Engineer: The target is a DUF4505 domain-containing protein from Leptospira. Its site mixes aromatic side chains with acidic and basic ones, so an antibody has to cover greasy surface without burying charges that lack partners.

The target sequence is: MRQRRTYFYQLDGRGRLYHDFSELKDPEFLDFFIARIRKNDTGEHSEFPYLSVCNGEWNFILPATTIFIFRKLENEKLFYSPGLAVPFQPENLITFRESLAHPAPLGEYGCISIDLVLELSKQILQKNEGLFFLHNGLEFPILKNDMSIPDLI

The starting Fv is: VH: EVQLVQSGAEVKKPGESLKISCKGSGYTFTDYMIGWVRQMPGKGLEWMGMIDLFDSATRYSPSFQGQVTISADKSITTAYLQWSSLKASDTAMYYCARIEFGIDDHAVDPWGQGTLVTVSS VL: DIVMTQTPLSSPVTLGQPASISCRSSQSLVFYPDANALSWLQQRPGQPPRLLIYKASNRASGVPDRFSGSGAGTDFTLKISRVEAEDVGVYYCMQILQSPLTFGGGTKVEIK

Modelled complex:
Amino acid sequence: MRQRRTYFYQLDGRGRLYHDFSELKDPEFLDFFIARIRKNDTGEHSEFPYLSVCNGEWNFILPATTIFIFRKLENEKLFYSPGLAVPFQPENLITFRESLAHPAPLGEYGCISIDLVLELSKQILQKNEGLFFLHNGLEFPILKNDMSIPDLI
Amino acid sequence: EVQLVQSGAEVKKPGESLKISCKGSGYTFTDYMIGWVRQMPGKGLEWMGMIDLFDSATRYSPSFQGQVTISADKSITTAYLQWSSLKASDTAMYYCARIEFGIDDHAVDPWGQGTLVTVSS
Amino acid sequence: DIVMTQTPLSSPVTLGQPASISCRSSQSLVFYPDANALSWLQQRPGQPPRLLIYKASNRASGVPDRFSGSGAGTDFTLKISRVEAEDVGVYYCMQILQSPLTFGGGTKVEIK
């Protein structure tokens, strides 16, 4: 029987996942890995707030922003991994740092990547009463972040 | 001690339904995926599909999409392969296998002993 | 789908002589630096498949050291340094990079 193996990862603000300074790029491996993310409740390596357990391998994760990063909007879905998405909810967009955030798994909010928010900015209207997101002919207010979204770095 | 044990051989007629099983033991069942492989008599191995036991998500080879159903019962650590209406061309050996998809352990191991399905009139 | 092309189709070998099996994939199987999602399986007559080699070059537990795997990217080789009677069977390469998982066509190893 093998000993439990432990690895450490960094997740940058653009949604790139690094192990030993090498970026994980394989879509199927990323989906497998990201689908298994949970809060680190192990009592070990508390500087890493999240954990992905893959086949008995414990992968501790330190995000620069949020643990889920949305990089693509397609067919009314926001993708936080090449094959993993949530339904797009423009009514629940909030401001977050220099970007936006949206509901994500684990009851959390996910940051919209800089590359994606630049694309979405074509649909943002600035009015006297605040920012609005134009989607399918409707305007949705972009709410100010008055929720507790942890700054993890 | 890590084992996959499959249900016994089946002899069926065309048009009948069938559900065969693959029971895992000796490991944490929900940490892994289980895949199904067909081997027709005298032929090679064909990937049918798999189920991720973490969230019960299924993925099928295009050749088998809509032809079979893959499912699991986590409470008894068992995966299933199911036909609603068998054809004579479904006569084959069927294997289940555990899929390891980690950085260090990235393989398909172990394999079940196989379930022979014979479909004839 | 990733196509796995395996040669030769049949490899009759004199007992004690080496055997070499080639596997080529239609795209790179690198999933992590220096890690390839390529396995070699052995299927003895009347038995289920058995894992021999994973990640292109790592022997599975209980596999004799006369079996070795090599290669990276799209080009992989399984070698048996001295074929024994128990090595008779069909050998498959398999990619575990992306769904659907796919196999090579198999190579039958038999004693002359």

Analyst: Every structure and change in binding here is a model's prediction, not a measurement. H: and L: mark the antibody's heavy and light chains, each numbered sequentially, and unprefixed residues belong to the target.

Engineer: What comes of H:D31E in CDR-H1 together with L:L101Y in CDR-L3?

Analyst: Predicted affinity is higher, and this mutant becomes the current lead. The starting antibody cannot be placed reliably on the target. Now the H:E31 backbone hydrogen-bonds to target N55, and L:Y101 bonds to E28, which a leucine side chain cannot do. The mutations arrive together, so neither gets sole credit.

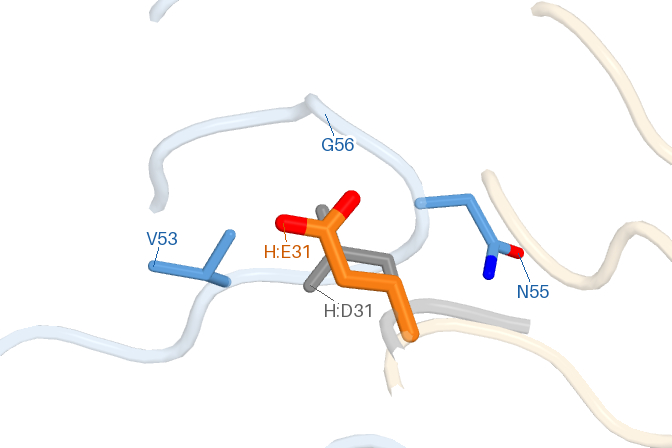
H:D31E is shown near target V53, N55 and G56, with the old side chain gray, the new one orange and target residues blue. Each close-up shows one of several predicted models, with close polar atoms joined by dashes; only those that persist from model to model count as bonds in the text.

Engineer: And H:I103V in CDR-H3?

Analyst: It is expected to help, and it stays. Valine keeps isoleucine's packing against target F29 and its backbone bond to E57, but gives up Y7. Meanwhile L:F31 and L:Y32 reach F29, and L:Y32 bonds to Y9. The smaller side chain may let the light chain settle closer.

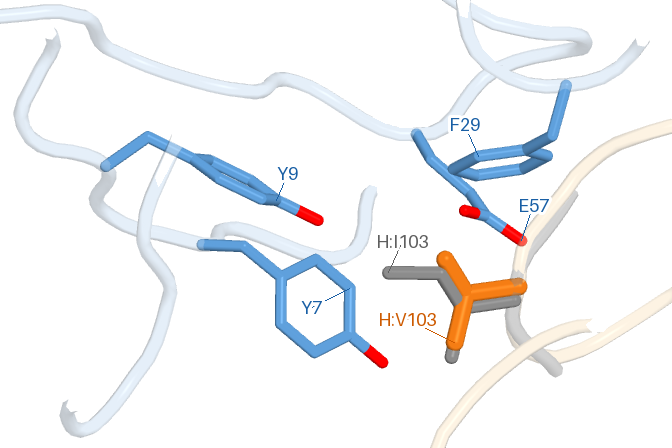
H:I103V is shown with target Y7, Y9, F29 and E57.

Engineer: What about H:D55N in CDR-H2?

Analyst: This gives higher predicted affinity and a new lead. The aspartate has no lasting contact, and asparagine only grazes target A35 and L84, but the antibody shifts. The H:T30 backbone bonds to R36, and H:E31 gains a salt bridge with R4 and packing against V53. In exchange, H:E31 loses a backbone bond to target N55, and H:F101 leaves E28 and F29. The benefit seems indirect.

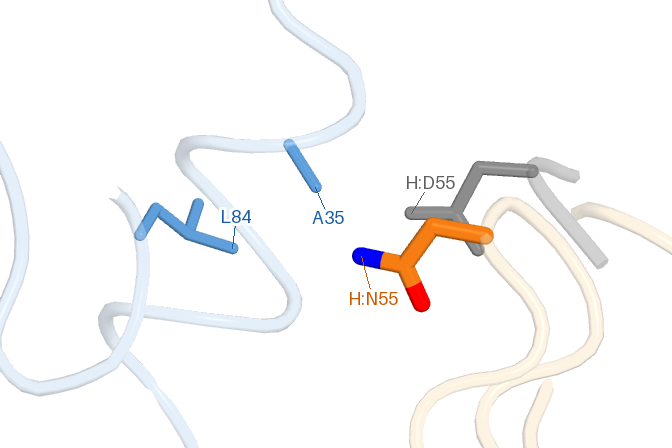
H:D55N is shown beside target A35 and L84.

Engineer: How does the reversion H:E31D fare?

Analyst: Predicted affinity is lower, so glutamate stays. Aspartate retains the lead's contact with target C54 and its backbone-to-backbone bond with N55, but loses R4, V53 and G56. H:D105 also ends up near the like-charged E57. Since the charge is unchanged, glutamate's extra methylene probably supplies needed reach.

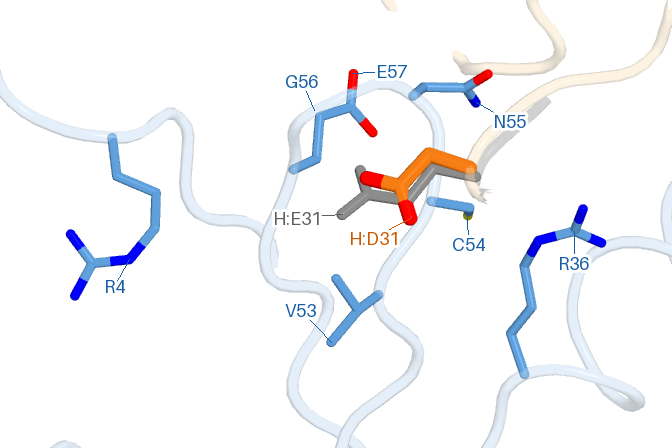
H:E31D is shown with target R4, R36 and V53 through E57.

Engineer: Suppose H:E31D comes with H:F54V in CDR-H2?

Analyst: The pair is expected to hurt and is dropped. Valine rests against target A35 and R36 just as phenylalanine does, while aspartate loses R4, V53, C54 and G56. Given its effect alone, H:E31D is the likelier cause.

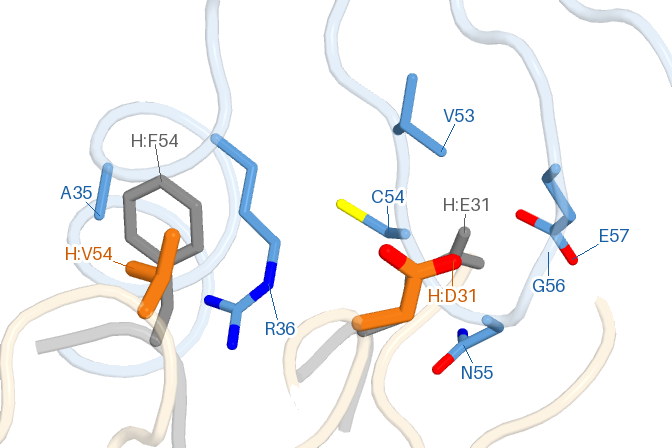
H:E31D and H:F54V are shown with target A35, R36 and V53 through E57.

Engineer: What happens with H:D52R and H:N55W in CDR-H2, plus L:P33S in CDR-L1?

Analyst: Predicted affinity is far lower, and the current lead stands. In the lead, H:D52 forms a salt bridge with target R36, and L:P33 lies against S22. The mutant has no trustworthy placement, so its contacts cannot be read. Arginine facing R36 could be repelled and tryptophan could crowd the helix, but neither effect is isolated.

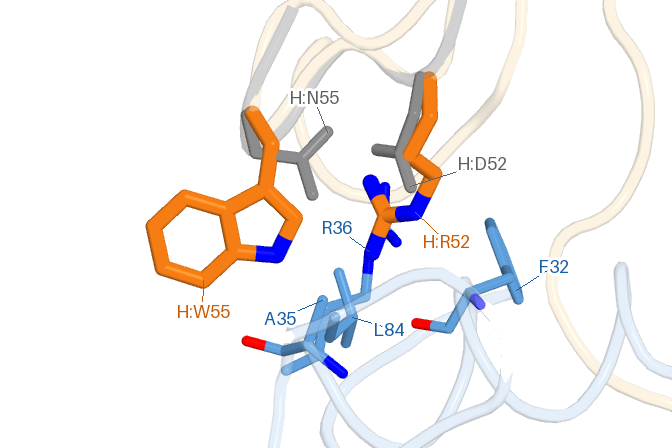
H:N55W and H:D52R are overlaid on the earlier design's pose near target F32, A35, R36 and L84.

Engineer: How about H:F54V with the CDR-H3 mutations H:F101L and H:D105T?

Analyst: Together they are expected to help, and all are carried forward. H:V54 keeps target A35 and R36. H:L101 nestles against both F29 and F32, where phenylalanine packs only against F32. H:T105 trades a salt bridge with R5 for a hydrogen bond, and H:D104 takes over the bridge. A better fit to the aromatic patch and less crowded negative charge may outweigh the lost contacts of H:V103 with Y7 and L:Y32 with target H19.

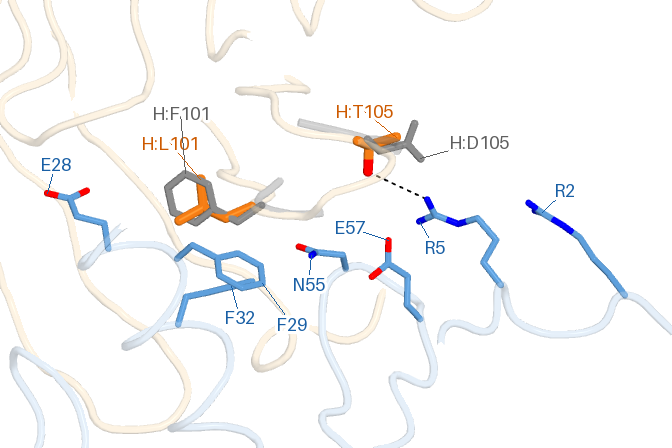
H:F101L and H:D105T are shown with target R5, F29, F32, N55 and E57.

Engineer: And H:N55F on its own?

Analyst: Lower predicted affinity means asparagine remains. Phenylalanine sits against target A35 and L84, which asparagine merely brushes, so the contacts do not explain the loss. More packing does not guarantee a better design.

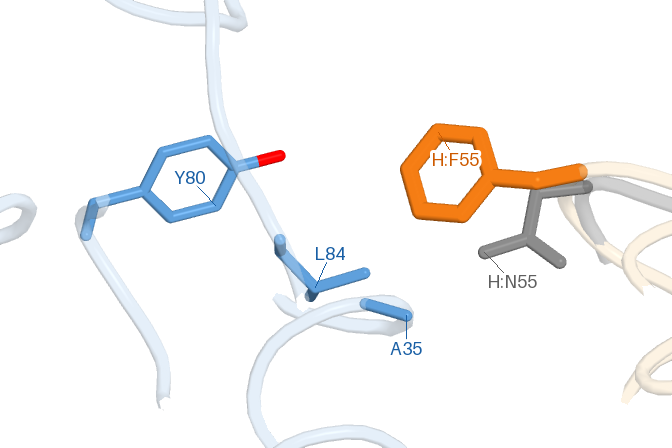
H:N55F is shown with target A35, Y80 and L84.

Engineer: What of H:E100A in CDR-H3, with L:Y32H and L:P33K in CDR-L1?

Analyst: Predicted affinity is higher, making this the current lead. Alanine gives up glutamate's salt bridge with target R5 but keeps contact with N55 and removes a negative charge near E57. L:H32 preserves tyrosine's packing along target H19, S22 and L24, and bonds to H19 where tyrosine bonds to its backbone. L:K33 keeps S22 and adds packing and a salt bridge with D20, while H:V103 regains Y7. Better charge matching is a plausible reason, though each mutation's share is unknown.

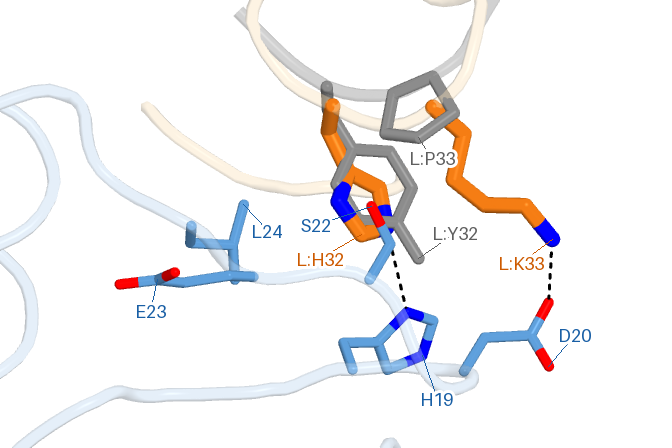
L:Y32H and L:P33K are shown with target H19, D20, S22, E23 and L24.

Engineer: Take H:Y32V and H:M33D in CDR-H1, with H:L53G in CDR-H2.

Analyst: They are expected to hurt badly, and none is kept. Valine lacks tyrosine's hydroxyl and loses the bonds to the backbone of target N55 and G56. H:E31 also loses R4 and C54. H:D33 gains a salt bridge with R36, but puts a charge against F32 in place of greasy methionine, which may be costly. Heavy position 53 only skims R36 either way.

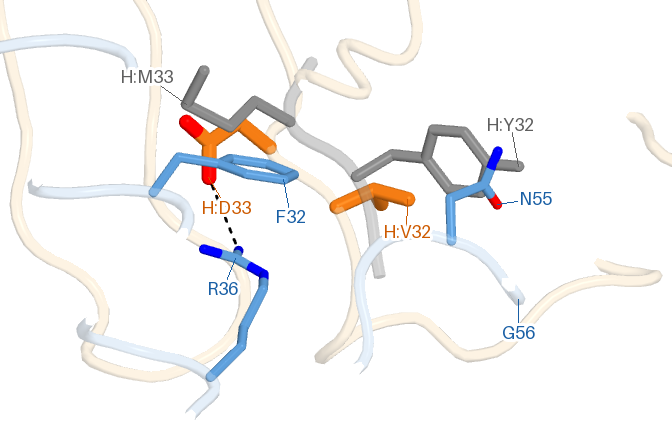
H:Y32V and H:M33D are shown with target F32, R36, N55 and G56.

Engineer: What does L:L97H in CDR-L3 do?

Analyst: Predicted affinity is about the same, so the lead keeps leucine. Leucine hardly reaches target D26 and E28, whereas histidine hydrogen-bonds to D26. Elsewhere, H:V54 loses A35. A bond at the rim may do little more than replace one with water.

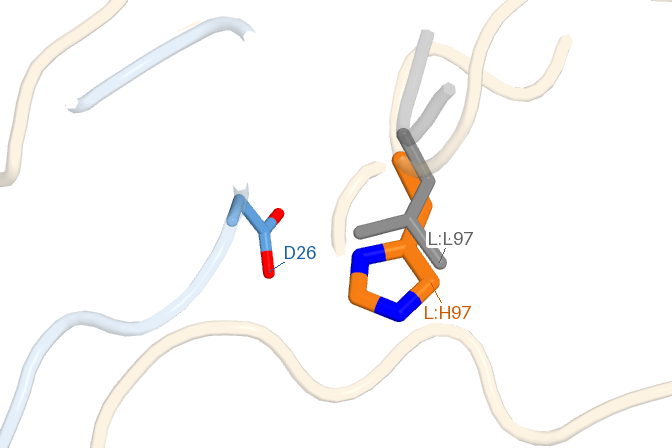
L:L97H is shown beside target D26.

Engineer: And H:T30D with H:Y32E, both in CDR-H1?

Analyst: This mutant has much lower predicted affinity and is set aside. Both positions lose their backbone bonds to target R36. H:E32 bonds to N55, but lacks tyrosine's packing there and its bond to G56. H:E31 turns to R36 and R38, abandoning R4, V53 and C54. Consecutive acids seem to rearrange how this loop meets the target.

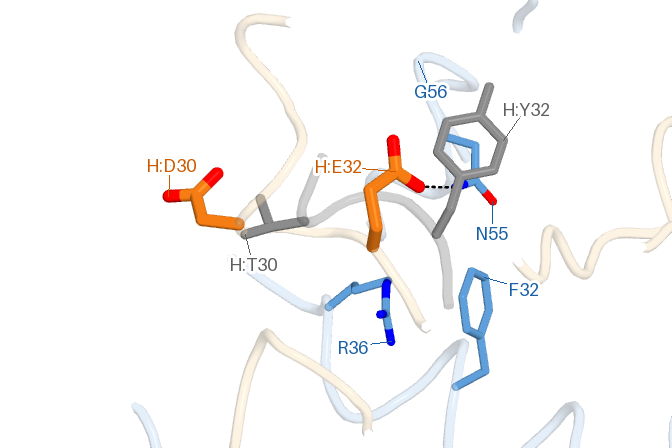
H:Y32E and H:T30D are shown with target F32, R36, N55 and G56.

Engineer: How does L:L97G compare with the current lead?

Analyst: Expected binding is essentially unchanged, and leucine stays. Glycine makes only glancing contact with target D26, and H:V54 again loses A35. With such different residues performing alike, this side chain probably contributes little.

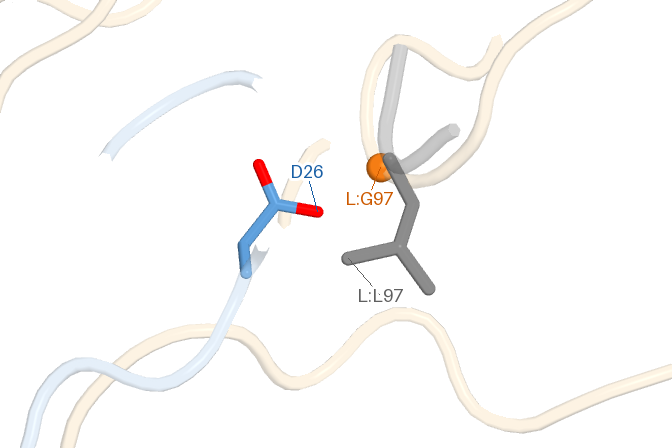
L:L97G is shown beside target D26.

Engineer: What about combining the reversions H:E31D, H:A100E and H:L101F?

Analyst: They are expected to hurt greatly, leaving the lead as it is. H:D31 again misses target R4, V53 and G56, and H:F101 loses F29. H:E100 scarcely meets N55 and does not recover its bridge to R5, while H:D104 and H:T105 lose R5 too. The drop exceeds that of H:E31D alone in an earlier lead, suggesting that the CDR-H3 reversions add to the damage.

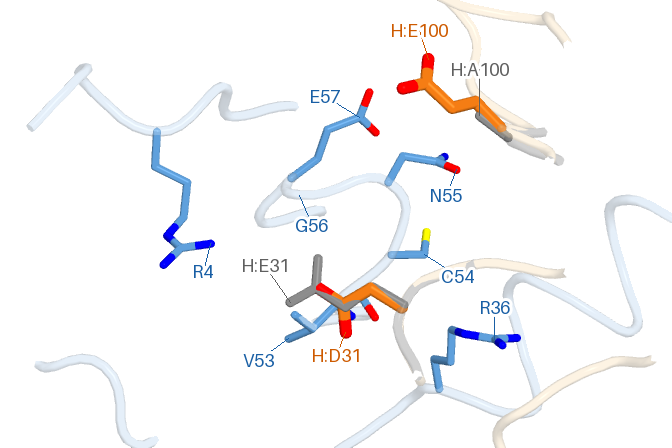
H:E31D and H:A100E are shown with target R4, R36 and V53 through E57.

Engineer: Which design comes out best overall?

Analyst: It is the lead carrying H:D31E, H:F54V, H:D55N, H:E100A, H:F101L, H:I103V, H:D105T, L:Y32H, L:P33K and L:L101Y. Its predicted affinity is far higher than the starting antibody's, and its interface is modelled with confidence.

Its sequence is: VH: EVQLVQSGAEVKKPGESLKISCKGSGYTFTEYMIGWVRQMPGKGLEWMGMIDLVNSATRYSPSFQGQVTISADKSITTAYLQWSSLKASDTAMYYCARIALGVDTHAVDPWGQGTLVTVSS VL: DIVMTQTPLSSPVTLGQPASISCRSSQSLVFHKDANALSWLQQRPGQPPRLLIYKASNRASGVPDRFSGSGAGTDFTLKISRVEAEDVGVYYCMQILQSPYTFGGGTKVEIK

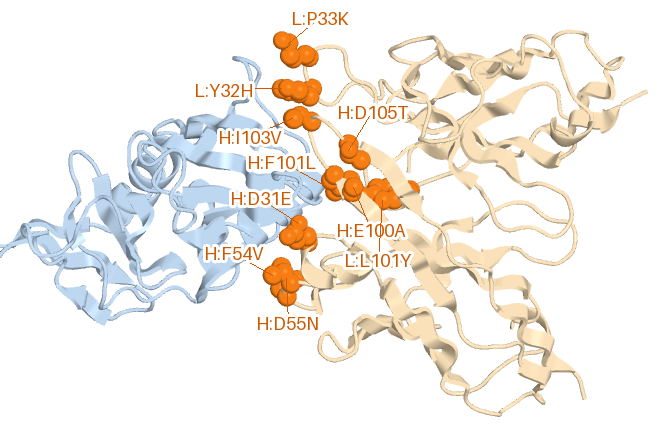
The whole final complex is shown with the target pale blue, the antibody pale orange and side chains that differ from the start as orange spheres.

Engineer: So what does this target want from a binder?

Analyst: The predictions favor modest hydrophobic side chains ringed by matched charges. H:M33 and H:L101 cover target F32, the leucine also covers F29, and H:V103 meets Y7, Y9, H19 and L24. Around them, H:E31 pairs with R4, H:D52 with R36, H:D104 with R5, H:R59 with E28 and D31, and L:K33 with D20. Polar rings add hydrogen bonds, from H:Y32 to the backbone of N55 and G56, L:H32 to target H19, and L:Y101 to E28.

Single mutations support glutamate over aspartate at heavy position 31, valine over isoleucine at 103, and asparagine over aspartate or phenylalanine at 55. The other preferences rest on grouped mutations or modelled contacts, and light position 97 looks tolerant. The predictions argue against shortening H:E31 and, less cleanly, against replacing H:Y32, adding more acids to CDR-H1, reversing the charge of H:D52, or crowding acids into CDR-H3 near target E57.